# Side-chain replacements in a minibinder against a Lachnospiraceae tail fiber protein

A tyrosine on an exposed strand stood at the centre of the target site, offering a binder both its ring and its backbone. The target was a putative tail fiber protein gp53-like C-terminal domain-containing protein from Lachnospiraceae, possibly represented by a single domain.

Target sequence: MLIFVIFNYIKYKKNAELNHNLGFEYGVDDNRYYKKYNNGLLEMWGSVVIDKSSGYGTITFPMDYANKAFRVFATQCYNSSAVPVMICSAQQQSTSTCIIYGRTHDGKTPSVNTTVWWNSIGYWKV

Starting minibinder, 77 residues: MSIVEKTKEEIYSILSSKSKKRRYEIVLEVKAEEAFDIGLALAEYLVSLGENGLFPKAKWKVRAEGDTVTVKLKKGN

Here is the predicted structure of the unmutated complex.
């Protein structure tokens, strides 16, 4: 009986500490948003322009990921009959930068400078 | 009126004020189990202001940790 009571108390205290350790910081600077969780998770998002000449744009995050293991997803934020649909791909460049490439379905760079929305997820500590 | 609604009103008042003071800090002492939801609600309100084109040069951060929610605001020039 006493052993079960002590064991359950320890389990309860550990679970309560995990719940109370969940904290975050959420902010914006220059239209770049971030959610930084105390457990090490980091999410950031914003927009970037794909340059029609080069076919890419570079994200500068508002803060560093711990390493280049973060993932980035991007989609075209403007879609009209005058602007061809564009497929995006991402290349981690550094702990705070990522290159987004944009190509139309026929493999060409966009016909005009084109804004894409991006989001990212990774860790600020490991 | 809830602490979230009172704080939203304070945020709006600060951001819309003609005061030359640029940097503000609001510190809320709350129940630890509520801090996450309160902080998130305040951050989402600040996001919504920007989405509606209000105070576009403002910078902000909301921190929820332990029994404390902190809102830091920097008004635009």
């Amino acid at each position: 009986m006493l052993i079960f009571v002590i064991f359950n108390y320890i389990k309860y205290k550990k679970n309560a500490e995990l719940n109370h350790n969940l904290g975050f910081e959420y902010g914006v600077d220059d239209n770049r948003y971030y959610k930084k969780y105390n457990n090490g998770l980091l999410e950031m998002w914003g927009s970037v322009v794909i340059d029609k000449s080069s076919g890419y744009g570079t994200i500068t995050f508002p803060m560093d990921y711990a390493n280049k293991a973060f993932r980035v997803f991007a989609t075209q934020c403007y879609n009209s009959s005058a602007v061809p649909v564009m497929i995006c791909s991402a290349q981690q460049q550094s702990t705070s930068t990522c290159i987004i490439y944009g190509r139309t379905h026929d493999g060409k760079t966009p016909s005009v400078n084109t804004t894409v929305w991006w989001n990212s997820i990774g860790y600020w500590k490991v | 009126m809830s602490i979230v609604e009172k704080t939203k009103e304070e945020i709006y008042s600060i951001l819309s004020s003609k005061s030359k003071k640029r940097r503000y800090e609001i510190v809320l002492e709350v129940k630890a189990e509520e801090a996450f939801d309160i902080g998130l609600a305040l951050a989402e309100y600040l996001v919504s202001l920007g989405e509606n084109g209000l105070f576009p040069k403002a910078k902000w951060k909301v921190r929820a940790e332990g029994d404390t929610v902190t809102v830091k605001l920097k008004k635009g020039n």

That tyrosine, target Y26, lay against L40, A43 and V47 of the binder's second helix. In the binder's second strand, W60, V62 and A64 formed backbone hydrogen bonds with target V28, Y26 and F24, respectively. Each candidate carried script-chosen replacements and was compared with the working design, the best up to that point. All structures and outcomes were computed predictions, untested by experiment.

## 1. A58->S

A58, in a binder loop, only grazed target V28. With serine there, predicted binding was unchanged, and the starting sequence remained the working design. S58 made no lasting target contact, so its hydroxyl apparently had nothing to engage.

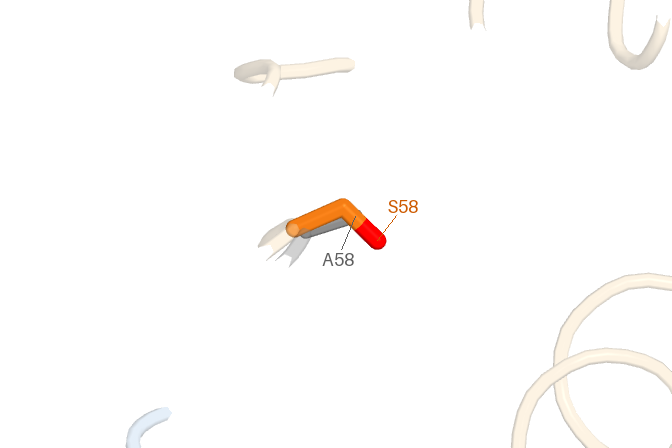
A58->S, with the old binder laid onto the new pose, the old side chain in gray and the new in orange; target residues, blue in close-ups, were too distant to draw. These views use one predicted model apiece and draw its polar contacts as dashes; the text counts only contacts that most of the models share.

## 2. F36->D

F36, in the binder's second helix, rested against target F24 and Y37. Aspartate was predicted to boost binding greatly, and this candidate became the working design.

D36 touched target N21 and F24 and hydrogen-bonded to the backbone of target L22 and G23. Anchoring this loop, which phenylalanine had no polar group to do, probably outweighed two losses elsewhere: the salt bridge from binder K61 to target E25 and the hydrogen bond from binder E65 to target N38.

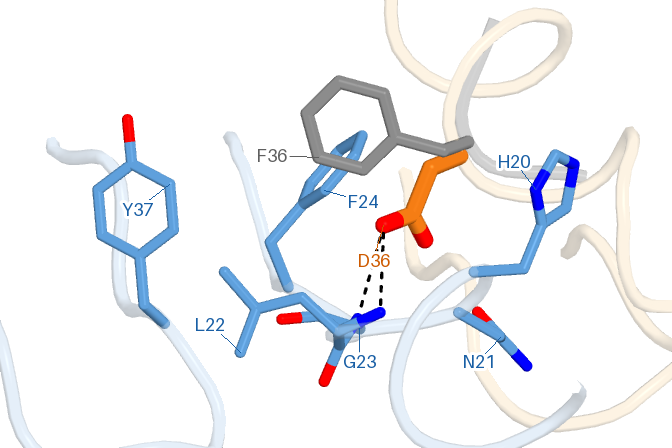
F36->D with target H20, N21, L22, G23, F24 and Y37.

## 3. W60->F

On the binder's second strand, W60 covered target Y26, G27, V28 and Y33. Predicted affinity decreased with phenylalanine, so tryptophan stayed.

F60 kept the backbone bond to target V28 but did not reach target Y33, and binder K59 stopped packing against target D29. In these surroundings, the smaller ring may have left the patch incompletely covered.

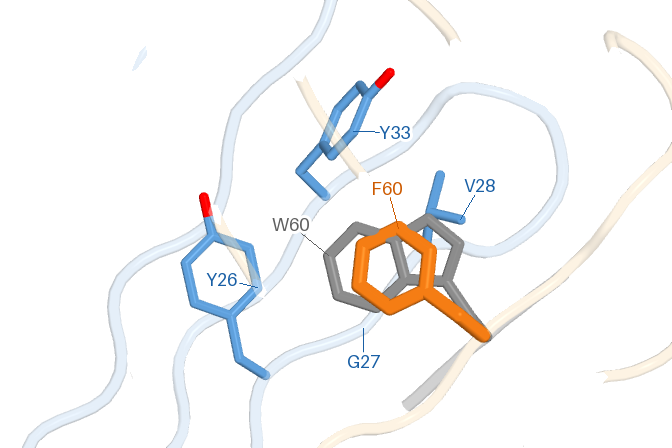
W60->F beside target Y26, G27, V28 and Y33.

## 4. L40->W

The binder's helical L40 leaned on target Y26. Tryptophan made the modelled interaction weaker and was not kept.

W40 spread across target F24, Y26, K35 and Y37, but binder V47 and W60 lost target Y33, and binder D36 lost target N21. The bulky ring seemed to gain its contacts by unsettling the rest of the interface.

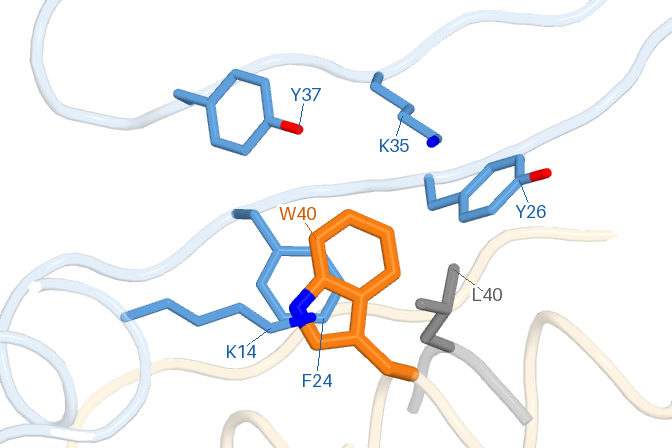
L40->W among target K14, F24, Y26, K35 and Y37.

## 5. A32->N/D36->Y

In the binder's second helix, A32 skimmed target N21, while D36 touched target N21 and F24 and bonded to the loop between them. Replacing both left predicted binding unchanged, and the working design stood.

N32 lightly brushed target H20. Y36 lay against target L22 and F24 and hydrogen-bonded to target K35. One polar anchor may have substituted for another, although the two replacements were not tested separately.

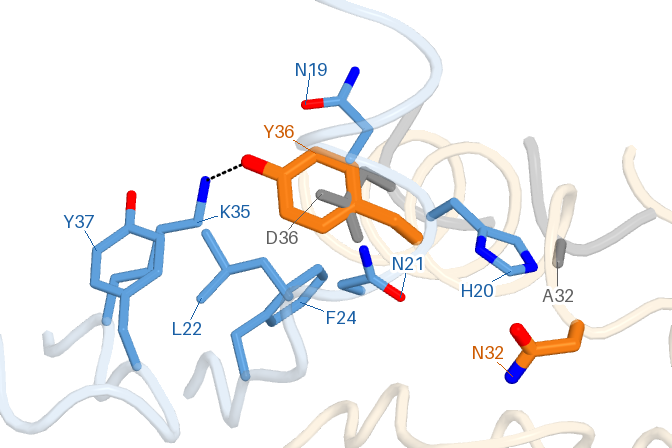
A32->N/D36->Y with target residues including H20, N21, L22, F24 and K35.

## 6. A64->L

A64, in the binder's second strand, sat against target F24 and paired with its backbone. Predicted binding was far weaker with leucine, which was discarded.

L64 preserved those contacts and added target G23, but binder D36 lost its hold on target N21, L22 and G23. The larger side chain probably crowded the place where the binder met the target loop.

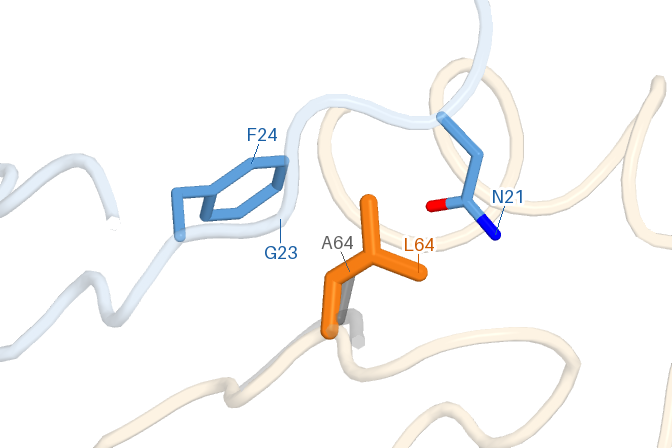
A64->L next to target N21, G23 and F24.

## 7. D67->P

The binder loop residue D67 had no persistent contact with the target. Proline neither raised nor lowered predicted affinity appreciably and was not adopted. It too stayed clear of the target, suggesting that a more rigid residue here mattered little to the interface.

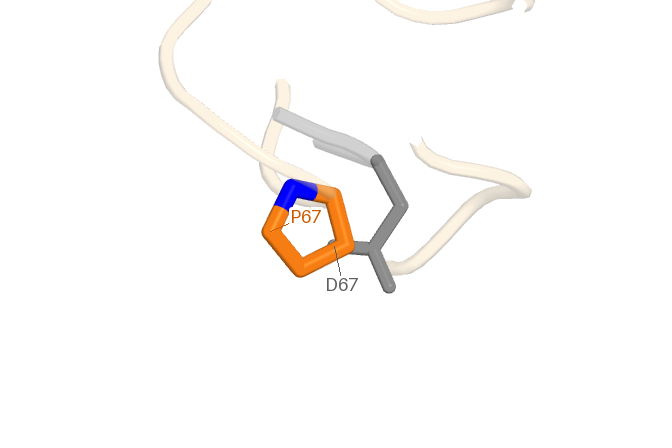
D67->P, with no target residue near enough to draw.

## 8. W60->V

This candidate put valine in place of the binder tryptophan spanning target Y26, G27, V28 and Y33. Predicted binding was sharply reduced, and W60 was retained.

V60 kept its backbone bond but touched only target V28. Binder D36, L40 and K61 lost contacts with target G23, Y26 and E25, respectively. New contacts from binder V62 to target Y26 and binder E65 to target N38 did not compensate. Valine was probably too short to cover the surface that an aromatic ring reached.

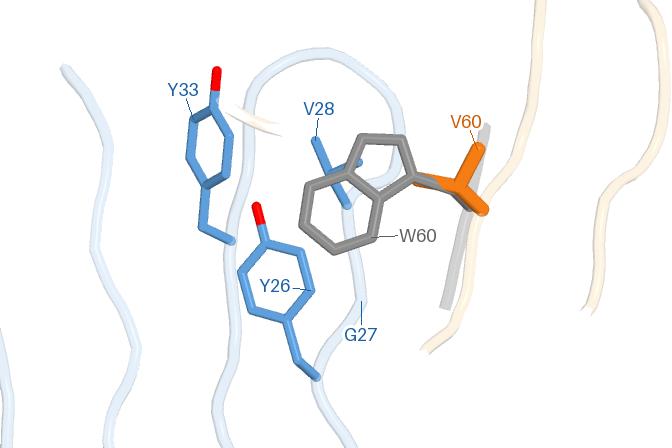
W60->V facing target Y26, G27, V28 and Y33.

## 9. D67->N

Binder D67, which lacked a steady target partner, became its neutral counterpart, asparagine. The modelled interaction was about as strong as before, so the working design stayed. N67 found no partner either, and the charge on this loop residue appeared unimportant.

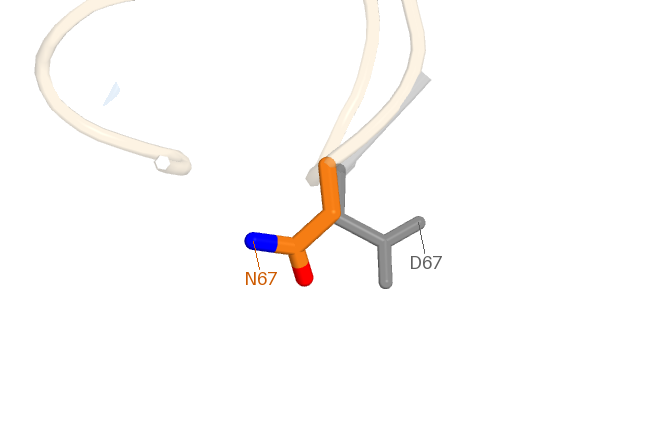
D67->N, with the target beyond drawing range.

## 10. A64->N

Asparagine replaced the small binder alanine that nestled against target F24. Predicted affinity decreased steeply, and the candidate was dropped.

N64 retained the packing and backbone pairing and even added a hydrogen bond to the backbone of target F24. The contacts did not explain the loss, though the similar result with leucine suggested a limit on size.

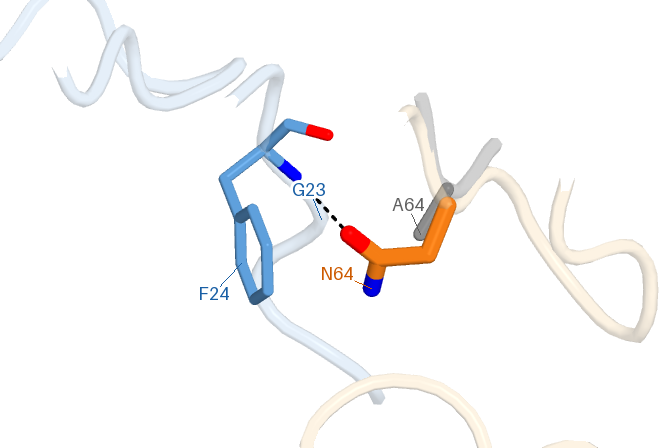
A64->N alongside target G23 and F24.

## 11. L40->I

Binder L40, in contact with target Y26, was exchanged for its isomer. The replacement was predicted to diminish binding and was not carried forward.

I40 reached target F24 and K35 as well as Y26, so lost packing was not the evident cause. Branching close to the backbone may have suited this helical position less well.

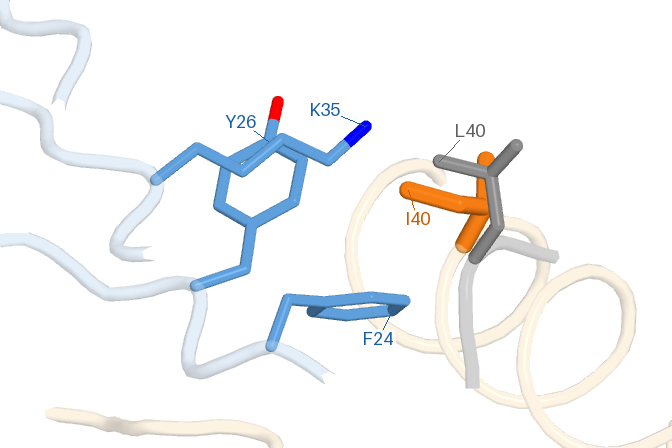
L40->I with target F24, Y26 and K35.

## 12. L40->E/G50->R

Along the binder's second helix, L40 touched target Y26, whereas G50 had no stable target contact. Predicted binding was improved by the pair, and both entered the working design.

E40 traded the tyrosine contact for a salt bridge to target K35. R50 lay along target V28 and Y33 and hydrogen-bonded to target N31, while binder E51 gained a hydrogen bond to target Y33. Charge pairing and a longer interface were both plausible causes, but neither replacement was isolated.

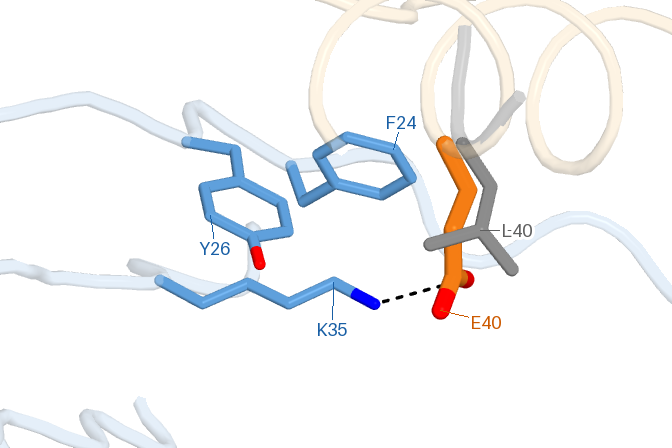
L40->E near target F24, Y26 and K35.

## 13. W60->R/A64->K

Two binder strand residues became positively charged: W60, which covered target Y26, G27, V28 and Y33, and A64, which abutted target F24. The modelled interaction got much weaker, and neither replacement was kept.

The binder could not be placed reliably, so no new contacts could be assigned. Long, charged side chains probably suited neither the aromatic patch nor the tight space, though their separate effects were unknown.

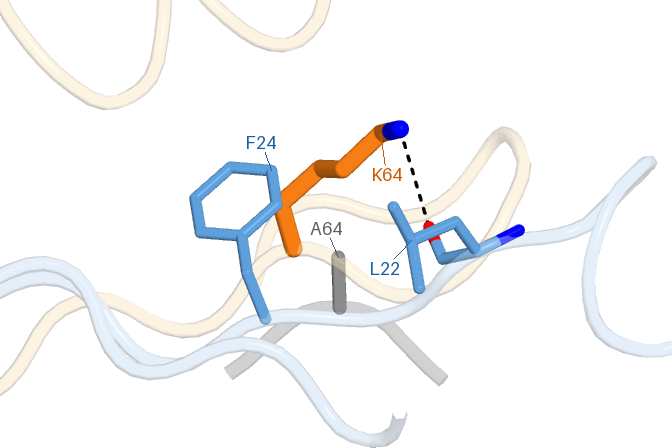
A64->K with target L22 and F24.

## 14. G39->S/K61->R

G39 in the binder helix made only glancing contact with target F24, and K61 in the binder strand lay against target E25. Together the replacements reduced predicted binding, leaving the working design as it was.

S39 settled against target F24, and R61 still touched target E25. These contacts gave no clear explanation. Serine might have crowded the target ring, but either replacement could have been responsible.

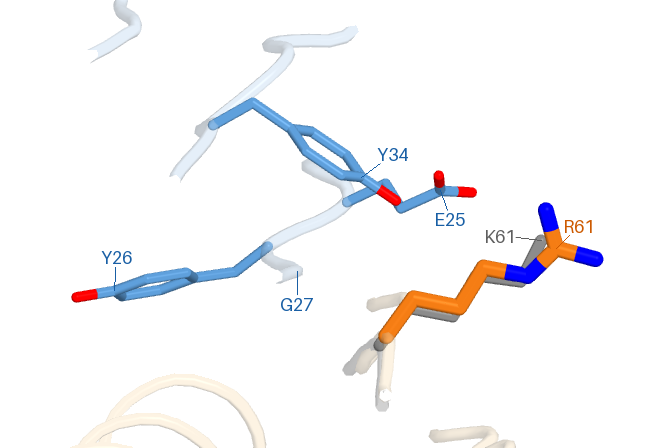
K61->R beside target E25, Y26, G27 and Y34.

## 15. K59->Y

K59, on the binder's second strand, rested on target D29 and formed a salt bridge with it. Predicted affinity held steady with tyrosine, which was not adopted. Y59 kept the packing without the charge pair, suggesting that this salt bridge contributed little.

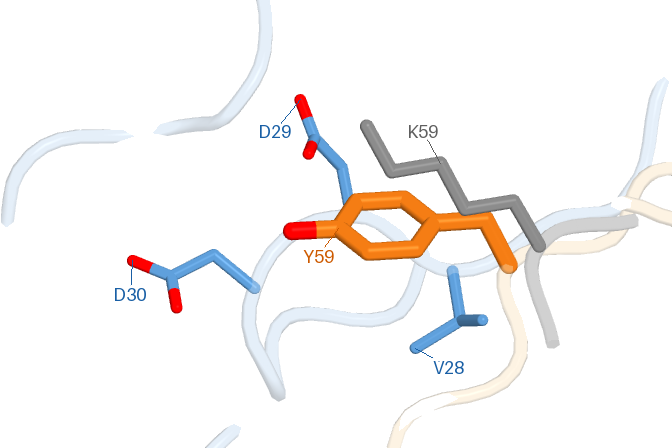
K59->Y with target V28, D29 and D30.

## 16. E44->H/K59->L

The binder's helical E44 touched and hydrogen-bonded to target Y26, while its K59 paired with target D29. This candidate showed essentially no change in predicted binding and was set aside.

H44 stayed against target Y26 without the hydrogen bond, and L59 only skirted target V28, D29 and D30. Binder E40 gained packing with target F24 and K35. The lost polar contacts may have been dispensable, or offset by that packing.

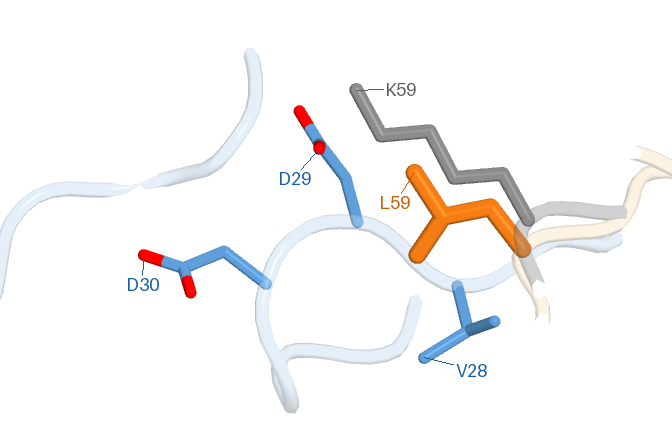
K59->L near target V28, D29 and D30.

## 17. A58->Y

Tyrosine replaced binder A58, the loop residue just within reach of target V28. The modelled interaction was comparable, and alanine remained. Despite its size, Y58 made the same faint contact, consistent with a position at the margin of the interface.

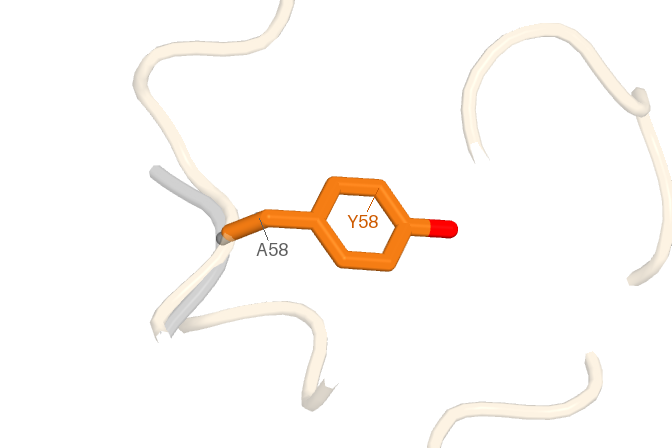
A58->Y, with no target residue close enough to show.

## 18. W60->F

Binder W60 still covered target Y26, G27, V28 and Y33 when phenylalanine was tried again, now alongside binder E40 and R50. Predicted binding was stronger, and this candidate became the working design.

F60 reached the same target residues, this time including Y33, and kept the backbone bond to target V28. Binder R50 gained a hydrogen bond to target Y33 and binder E51 packed against that ring, while binder K59 lost its salt bridge to target D29. The smaller ring may have let the helix close around target Y33, a benefit that candidate 3, lacking E40 and R50, did not show.

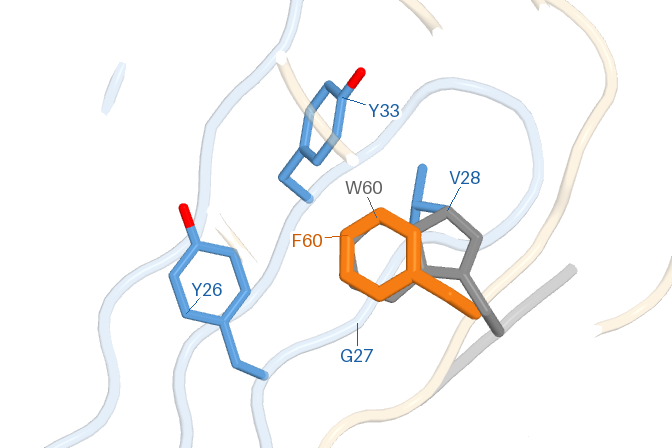
W60->F amid target Y26, G27, V28 and Y33.

## The final design and what the predictions favored

The best design overall was candidate 18, carrying F36->D/L40->E/G50->R/W60->F. Its predicted binding was far stronger than that of the starting design, and its interface was modelled with confidence.

Final sequence: MSIVEKTKEEIYSILSSKSKKRRYEIVLEVKAEEADDIGEALAEYLVSLRENGLFPKAKFKVRAEGDTVTVKLKKGN

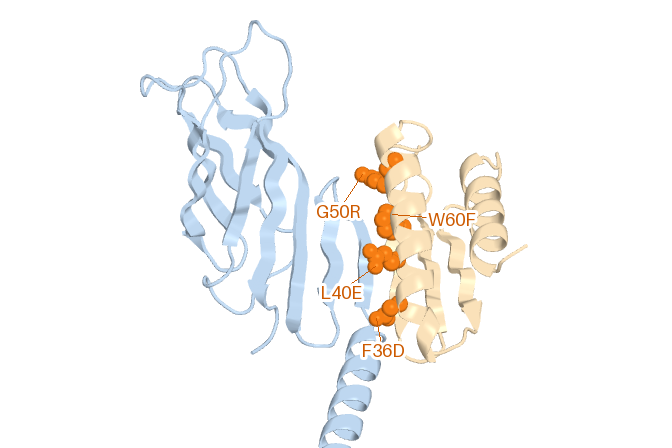
The whole final complex, with the target in pale blue, the binder in pale orange and side chains differing from the start as orange spheres.

The predictions favored a binder strand paired with target F24, Y26 and V28 through positions 64, 62 and 60, backed by a helix whose A43, E44 and V47 covered target Y26. Around this core they favored polar anchors. Binder position 36 did best with a hydrogen-bonding side chain: aspartate gripped the target loop, and tyrosine, accompanied by N32, did about as well. Binder E40 and R50 were favored as a pair, one meeting target K35 and the other target V28, N31 and Y33.

At binder position 60, the predictions preferred an aromatic ring, tryptophan before that pair arrived and phenylalanine afterward, so a rejected replacement was worth revisiting once its surroundings changed. At position 64 they preferred the small alanine. Binder positions 58, 59 and 67 were indifferent to the replacements tried. The predictions argued against enlarging position 64, removing the ring at 60, or placing tryptophan or isoleucine at 40, where touching more of the target came with weaker predicted binding.